# Tuning a minibinder against a KfrA domain protein

The target was the KfrA N-terminal DNA-binding domain-containing protein from Xanthomonadaceae.

Target sequence: MSDPTEKKLSQALQRLIEGSPTHPKVRAKLEKRQAAGKPYGLVSFSNVALEAGVSRTLIGHVDCAYPKVRNAILKAKKASPAAETVRALRREIAELKNTQAQLITVCASLRTELDRAKARLVDLGGDPTVKRIGVNFRARPPKKPNA

Starting binder: SSNEDIMRIALGMAKEEEKEIEKMFGEDSTPYDEVEGIREEAEKMLKNGDLSDRHVKAWLAHFGTFLIELKKEMQ

Backbone model:
């Protein structure tokens, strides 16, 4: 014995999977995305409920009234190109965070090398003050006159 | 009523999330469609006075579940 509301939800989900929505707001979303070359991402709890003409709360949470429909929506969402877009953005965020961590490590290493260089300069001079008079560091190439 | 106060605060939170999600994923995304619908439901509840304990609890469960699932997808 089928529940009429569950049947509405299941049929609404199928229409969204097929790209054949009937609700004016859902059709408008599809048309706008088709015009932009992005005819995907319609399968959602909100859009299925809107298409079915029922409250989103019937499928929108883990202890909802229609858990079989909720699970079917979750499965269909994973197959959608929108899920691929979210996954790609998450990968990019992770890569940016890794780059940040690497830069922090490089900065820490450079500070350590600077401190070591300062310590060596103090040891060579016996005084933290740098004495430049009469000291020849590794030669810098002289500037060439430009023709 | 206290349910009205709860829903007004929660609507404000949903509006802020909607702005952040639009910026992060765009308005042509599944996360945006979800938070838009959550916000619209709260607005309808407040306009129509549909503020029973059961309805408010179910709405909060939907919003909370959405936020938890979104954070999992971002990791």
């Amino acid at each position: 014995m089928s529940d009429p509301t569950e049947k509405k939800l299941s049929q609404a989900l199928q229409r969204l999977i097929e790209g054949s929505p009937t609700h004016p707001k859902v059709r408008a979303k599809l048309e706008k995305r088709q015009a932009a070359g992005k005819p995907y991402g319609l399968v959602s709890f909100s859009n299925v409920a809107l298409e079915a003409g029922v409250s989103r709360t019937l499928i929108g949470h883990v202890d909802c009234a229609y858990p079989k429909v909720r699970n079917a929506i979750l499965k269909a969402k994973k197959a959608s190109p929108a899920a691929e877009t979210v996954r790609a953005l998450r990968r990019e965020i992770a890569e940016l965070k890794n780059t940040q961590a690497q830069l922090i490590t490089v900065c820490a290493s450079l500070r350590t090398e600077l401190d070591r260089a300062k310590a060596r300069l103090v040891d060579l001079g016996g005084d933290p003050t740098v004495k430049r008079i009469g000291v020849n560091f590794r030669a810098r190439p002289p500037k060439k006159p430009n023709a | 009523s206290s349910n009205e106060d709860i829903m007004r605060i929660a609507l404000g939170m949903a509006k802020e999330e909607e702005k952040e999600i639009e910026k992060m994923f765009g308005e042509d995304s599944t996360p945006y469609d979800e938070v838009e619908g959550i916000r619209e439901e709260a607005e309808k509840m407040l306009k129509n006075g549909d503020l029973s304990d059961r309805h408010v609890k179910a709405w909060l469960a939907h919003f909370g579940t959405f936020l938890i699932e979104l954070k999992k997808e971002m990791q």

Every structure and binding effect described here was predicted by computation rather than measured.

## The second helix

The first variant combined T30E and D53E, and the predicted binding verdict was steady. Binder T30 had hydrogen-bonded to the backbone of target G41, whereas E30 lay against target S44 and formed a salt bridge with K77, apparently an even trade. Position 53 made no lasting contact in either form. The starting design remained the running best.

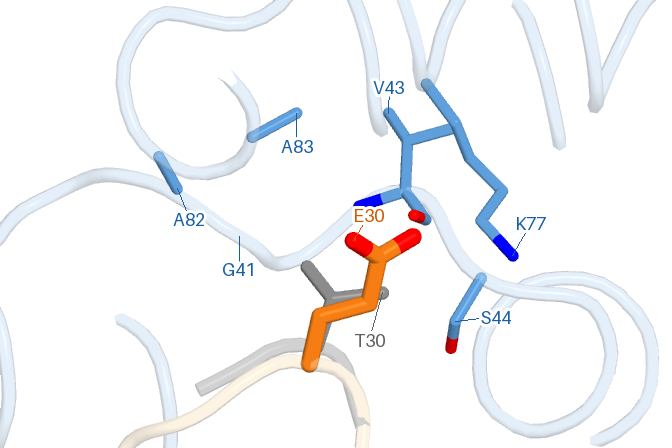
T30E near target G41, S44 and K77, with the old side chain in gray, the new one in orange and target residues in blue. Only one of the repeated predictions is pictured each time, with dashes for its possible hydrogen bonds; only those that persist from model to model count as bonds in the text.

After E41T, predicted binding deteriorated sharply. Binder E41 had hydrogen-bonded to target S55 and formed a salt bridge with R56; with threonine, the binder could not be placed reliably. A short, branched, neutral residue was probably a poor substitute for an acid facing arginine.

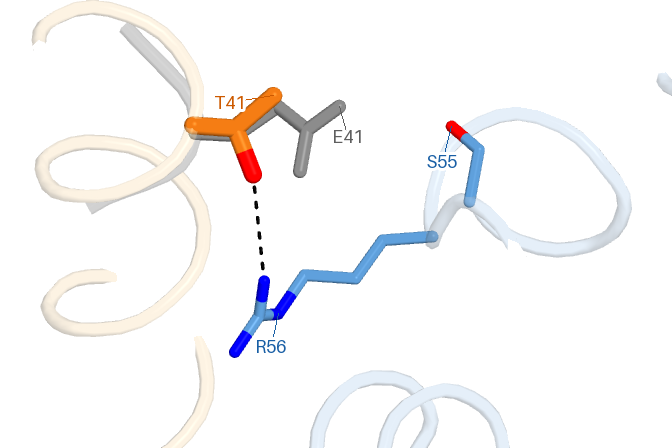
E41T, with target S55 and R56.

Introduced together, E41D and K72R improved predicted binding, and this variant became the running best. The shorter D41 kept the salt bridge to target R56 as the binder shifted, while the backbone of binder E34 lost its hydrogen bond to target S46. Position 72 had no stable contact before or after, but neither replacement could take sole credit from this comparison.

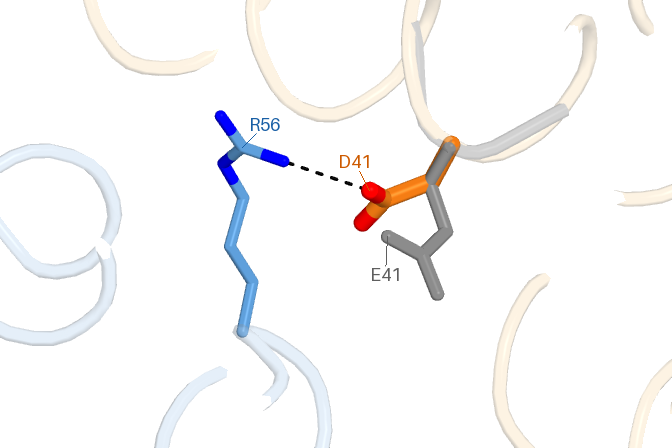
E41D beside target R56, with the old binder laid onto the new pose.

The reversal D41E was flagged for a large predicted affinity loss. Aspartate had paired with target R56, while glutamate yielded no trustworthy complex. Aspartate therefore seemed important with binder R72 present, although the contacts did not explain why the starting design had tolerated glutamate.

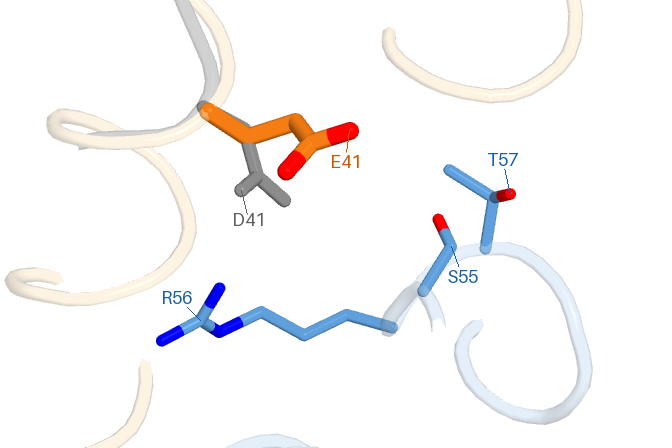
D41E, with target S55, R56 and T57.

## The surface around target R56 and T57

H62S was examined next, and modelled binding was greatly enhanced. Binder H62 had rested against target R56 and G60; S62 hydrogen-bonded to R56 instead. The binder shifted, so that its D28 paired with target K32 and its E34 regained the backbone bond to target S46, while its E40 and D41 gave up their salt bridges to R56. The small, polar serine may have allowed a better overall fit. This variant became the running best.

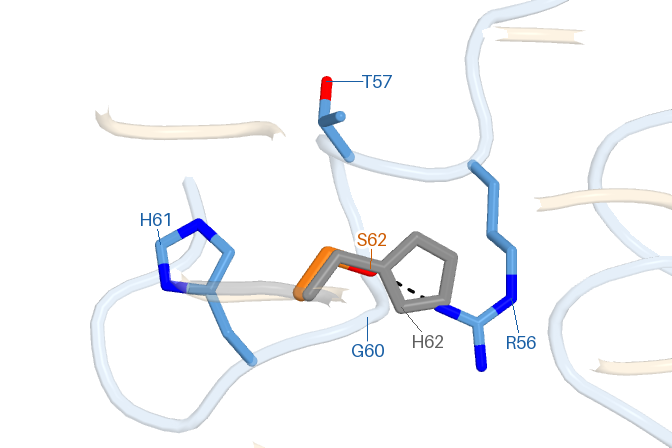
H62S among target R56, T57, G60 and H61.

With E17R and A58K, the binder was predicted to perform like the running best, so neither was kept. Binder K58 leaned on target T57 just as alanine had, and position 17 formed no lasting contact. There seemed to be room for lysine, but no partner for its charge.

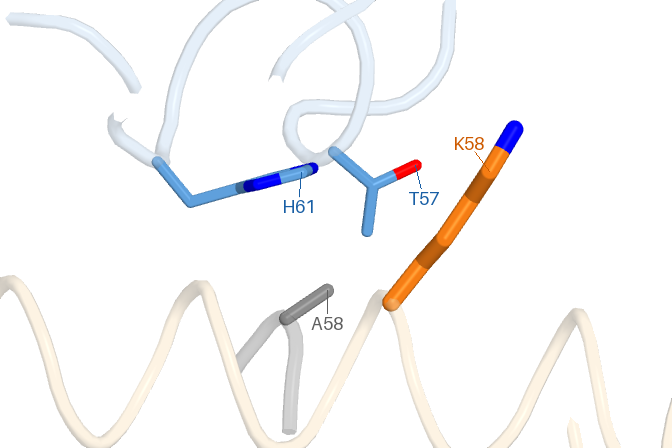
A58K, with target T57 and H61.

For G37M, the computed binding verdict was much worse. Binder G37 had only grazed target S46 and R56, whereas methionine pressed against both, along with A49 and L50. The binder moved, separating its D33 from target N47 and breaking the salt bridge from its E27 to target K32. The added bulk probably displaced polar interactions worth more than the new packing.

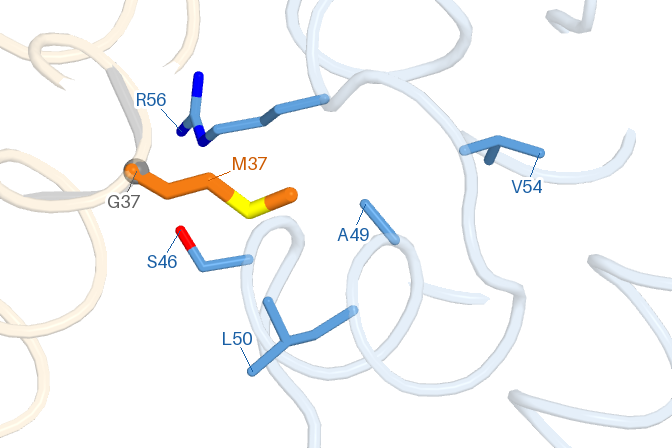
G37M near target S46, A49, L50 and R56, with the old binder laid onto the new pose.

## The loop and the helical faces

After D5T and D28Q, predicted binding remained comparable, and neither was retained. Binder D28 had touched target K32 and R33, forming a salt bridge with K32. Neutral Q28 lost K32 but stayed against R33 and added a hydrogen bond to it through its own backbone, perhaps in compensation. T5 lacked the contact that D5 had made with target L114.

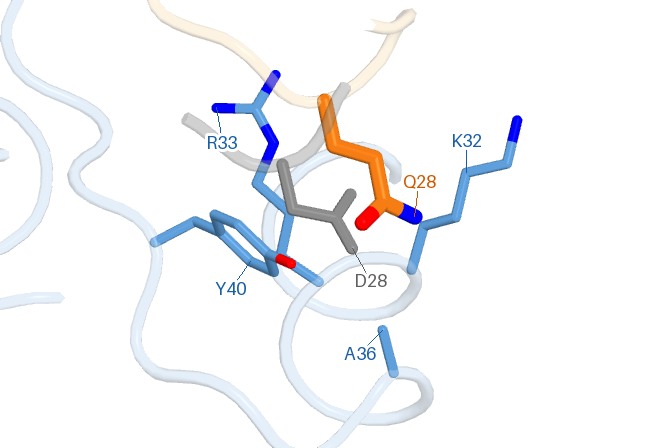
D28Q, with target K32, R33, A36 and Y40.

When introduced together, E34R and A58G severely impaired predicted binding, leaving no dependable bound arrangement. Binder E34 had nestled against target S44 and F45, hydrogen-bonded to the F45 and S46 backbone and the S46 side chain, and formed salt bridges with R56 and K77. Arginine would plausibly be repelled there. However, A58G also removed a methyl group touching target T57 and could have loosened the helix, so the blame could not be divided.

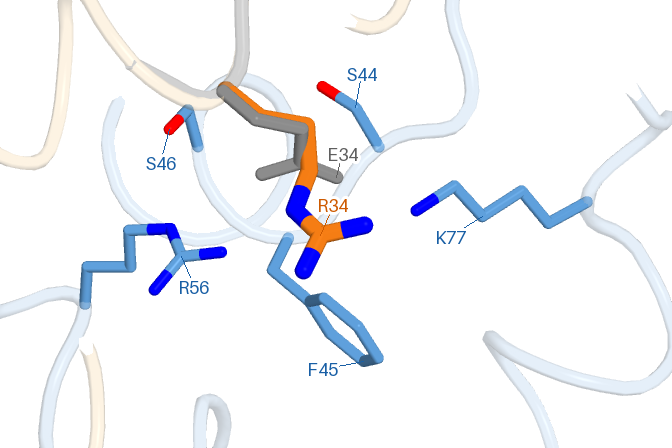
E34R near target S44, F45, S46, R56 and K77, with the variant laid onto the earlier design's pose.

S62Y raised a flag for a large loss of predicted affinity. Tyrosine traded serine's hydrogen bond to target R56 for packing against R56, T57 and G60. In the shifted complex, binder E34 lost hydrogen bonds to target S46 and its salt bridge to R56. Together with the earlier histidine, this suggested that a ring was too bulky here.

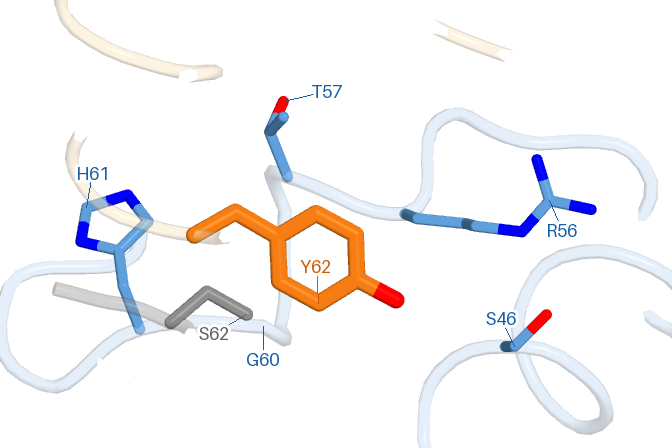
S62Y among target S46, R56, T57 and G60.

E34A and M74F were examined together, and expected binding was greatly diminished. No convincing complex emerged. Alanine could not reproduce the side-chain hydrogen bonds and salt bridges of binder E34, while M74 had made no stable contact. Losing the acid was the likelier cause, though this variant did not isolate it.

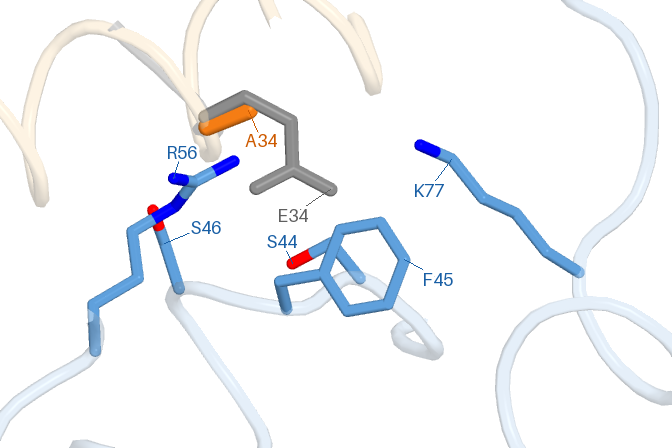
E34A near target S44, F45, S46, R56 and K77, with the variant laid onto the earlier design's pose.

The P31N variant performed like the running best in the prediction and was not adopted. Neither residue engaged the target steadily, and although the binder shifted and its D28 gained a salt bridge to target K38, no net benefit followed.

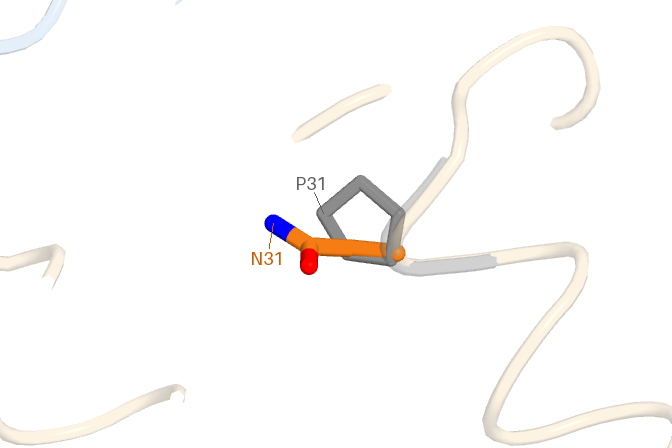
P31N, with the old binder laid onto the new pose.

The verdict on D28R with K71E was that predicted binding worsened greatly. Binder R28 lost the salt bridge to target K32 and lay along R33, A36 and Y40; position 71 had no lasting contact either way. Since neutral glutamine had been tolerated at position 28, a positive charge beside target K32 and R33 was a plausible problem, though K71E may have contributed.

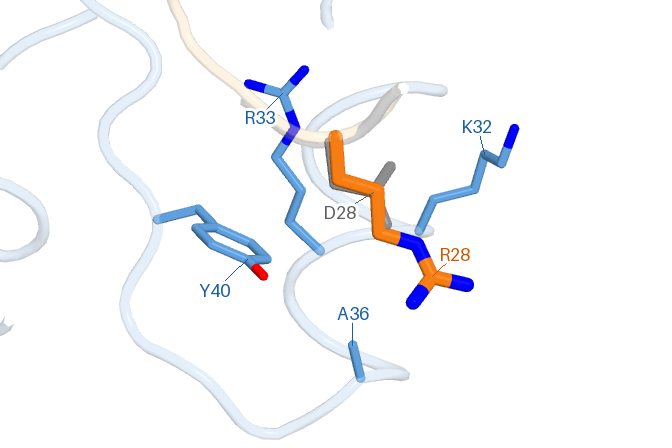
D28R, with target K32, R33, A36 and Y40.

## The binder's periphery and acidic face

Following S1G and M74F, modelled binding remained comparable, and the running best stood. Neither position held a stable contact before or after. The tolerance for M74F strengthened the inference that E34A had caused the earlier loss.

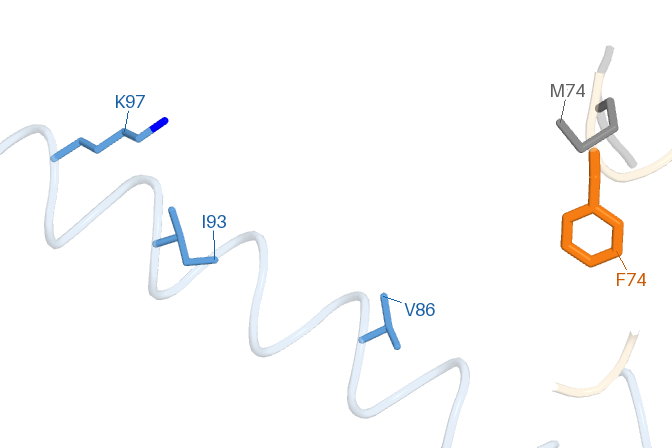
M74F, with target V86, I93 and K97.

Introducing D41F and L67K impaired predicted binding. In the running best, binder D41 hydrogen-bonded to target S55 and the backbone of R56. Phenylalanine, whose ring cannot make those bonds, simply lay against S55 and T57, and binder W59 lost its contact with T57. Position 67 did not engage the target, but a charge in place of leucine might have disturbed the binder's own packing.

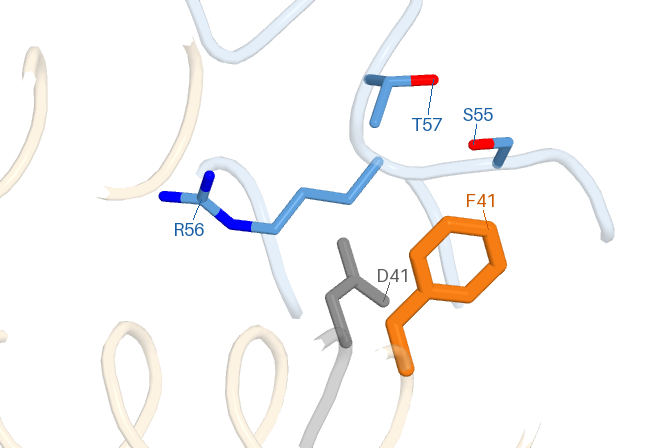
D41F, with target S55, R56 and T57.

I6V was flagged as making no real difference to predicted affinity and was not kept. Binder I6 had merely brushed target C107, so the smaller valine, which made no lasting contact, presumably had little to lose.

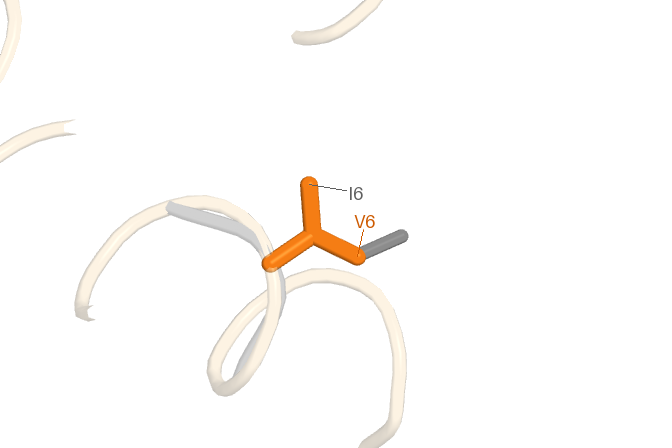
I6V, with the old binder laid onto the new pose.

When D33E and L67F were examined, computed binding was strongly diminished. Binder E33 kept the salt bridge to target R33 and the hydrogen bonds to S46 and N47, and added one to S44. It lost aspartate's salt bridge to target K29 and its packing against K29 and N47. The longer acid may have fitted poorly, although L67F, without a stable target contact, could have acted through the fold.

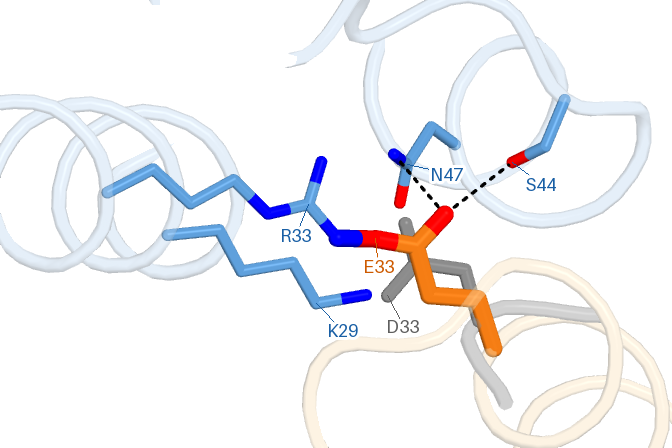
D33E among target K29, R33, S44 and N47.

With P31A, the binder was predicted to match the running best, which stayed unchanged. Like proline and asparagine, alanine made no lasting contact, while binder D28 switched its salt bridge from target K32 to K38, apparently at no cost.

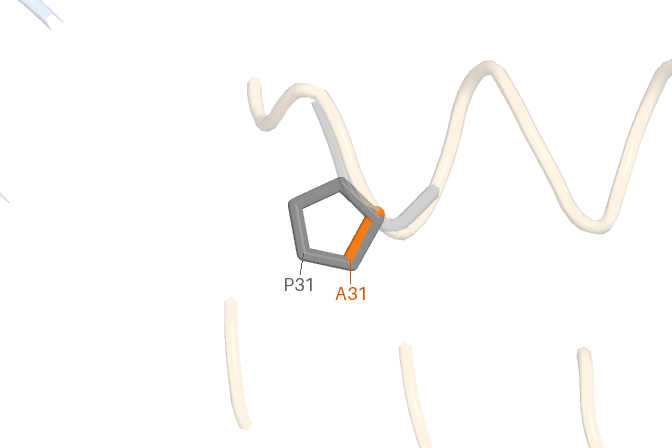
P31A, with the old binder laid onto the new pose.

## The whole interface

The best design overall carried E41D, H62S and K72R, and its predicted binding was far better than that of the starting design.

Final binder: SSNEDIMRIALGMAKEEEKEIEKMFGEDSTPYDEVEGIREDAEKMLKNGDLSDRHVKAWLASFGTFLIELKREMQ

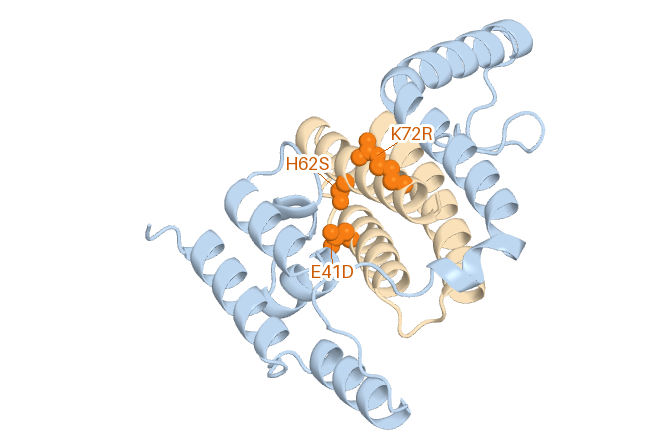
The final complex, with the target in pale blue, the binder in pale orange and the side chains changed by E41D, H62S and K72R as orange spheres.

The predictions favored an acidic second helix facing the target's lysines and arginines. Binder E34 appeared central, joining the target's S44–S46 segment, R56 and K77. Aspartate was favored at binder position 41, beside target S55 and R56, and tentatively at 33, beside target K29, R33 and N47. Binder E27, E36, E40 and E69 added salt bridges but were never varied.

Small residues were favored near target R56: glycine at binder position 37 and serine at 62, the clearest gain from a single replacement. Position 28 accepted an acid or a neutral amide, while the replacements at 1, 6, 31 and 74 appeared to matter little. The predictions argued against bulk at 37 or 62, removing the acid at 34 or 41 and, less certainly, a positive charge at 28.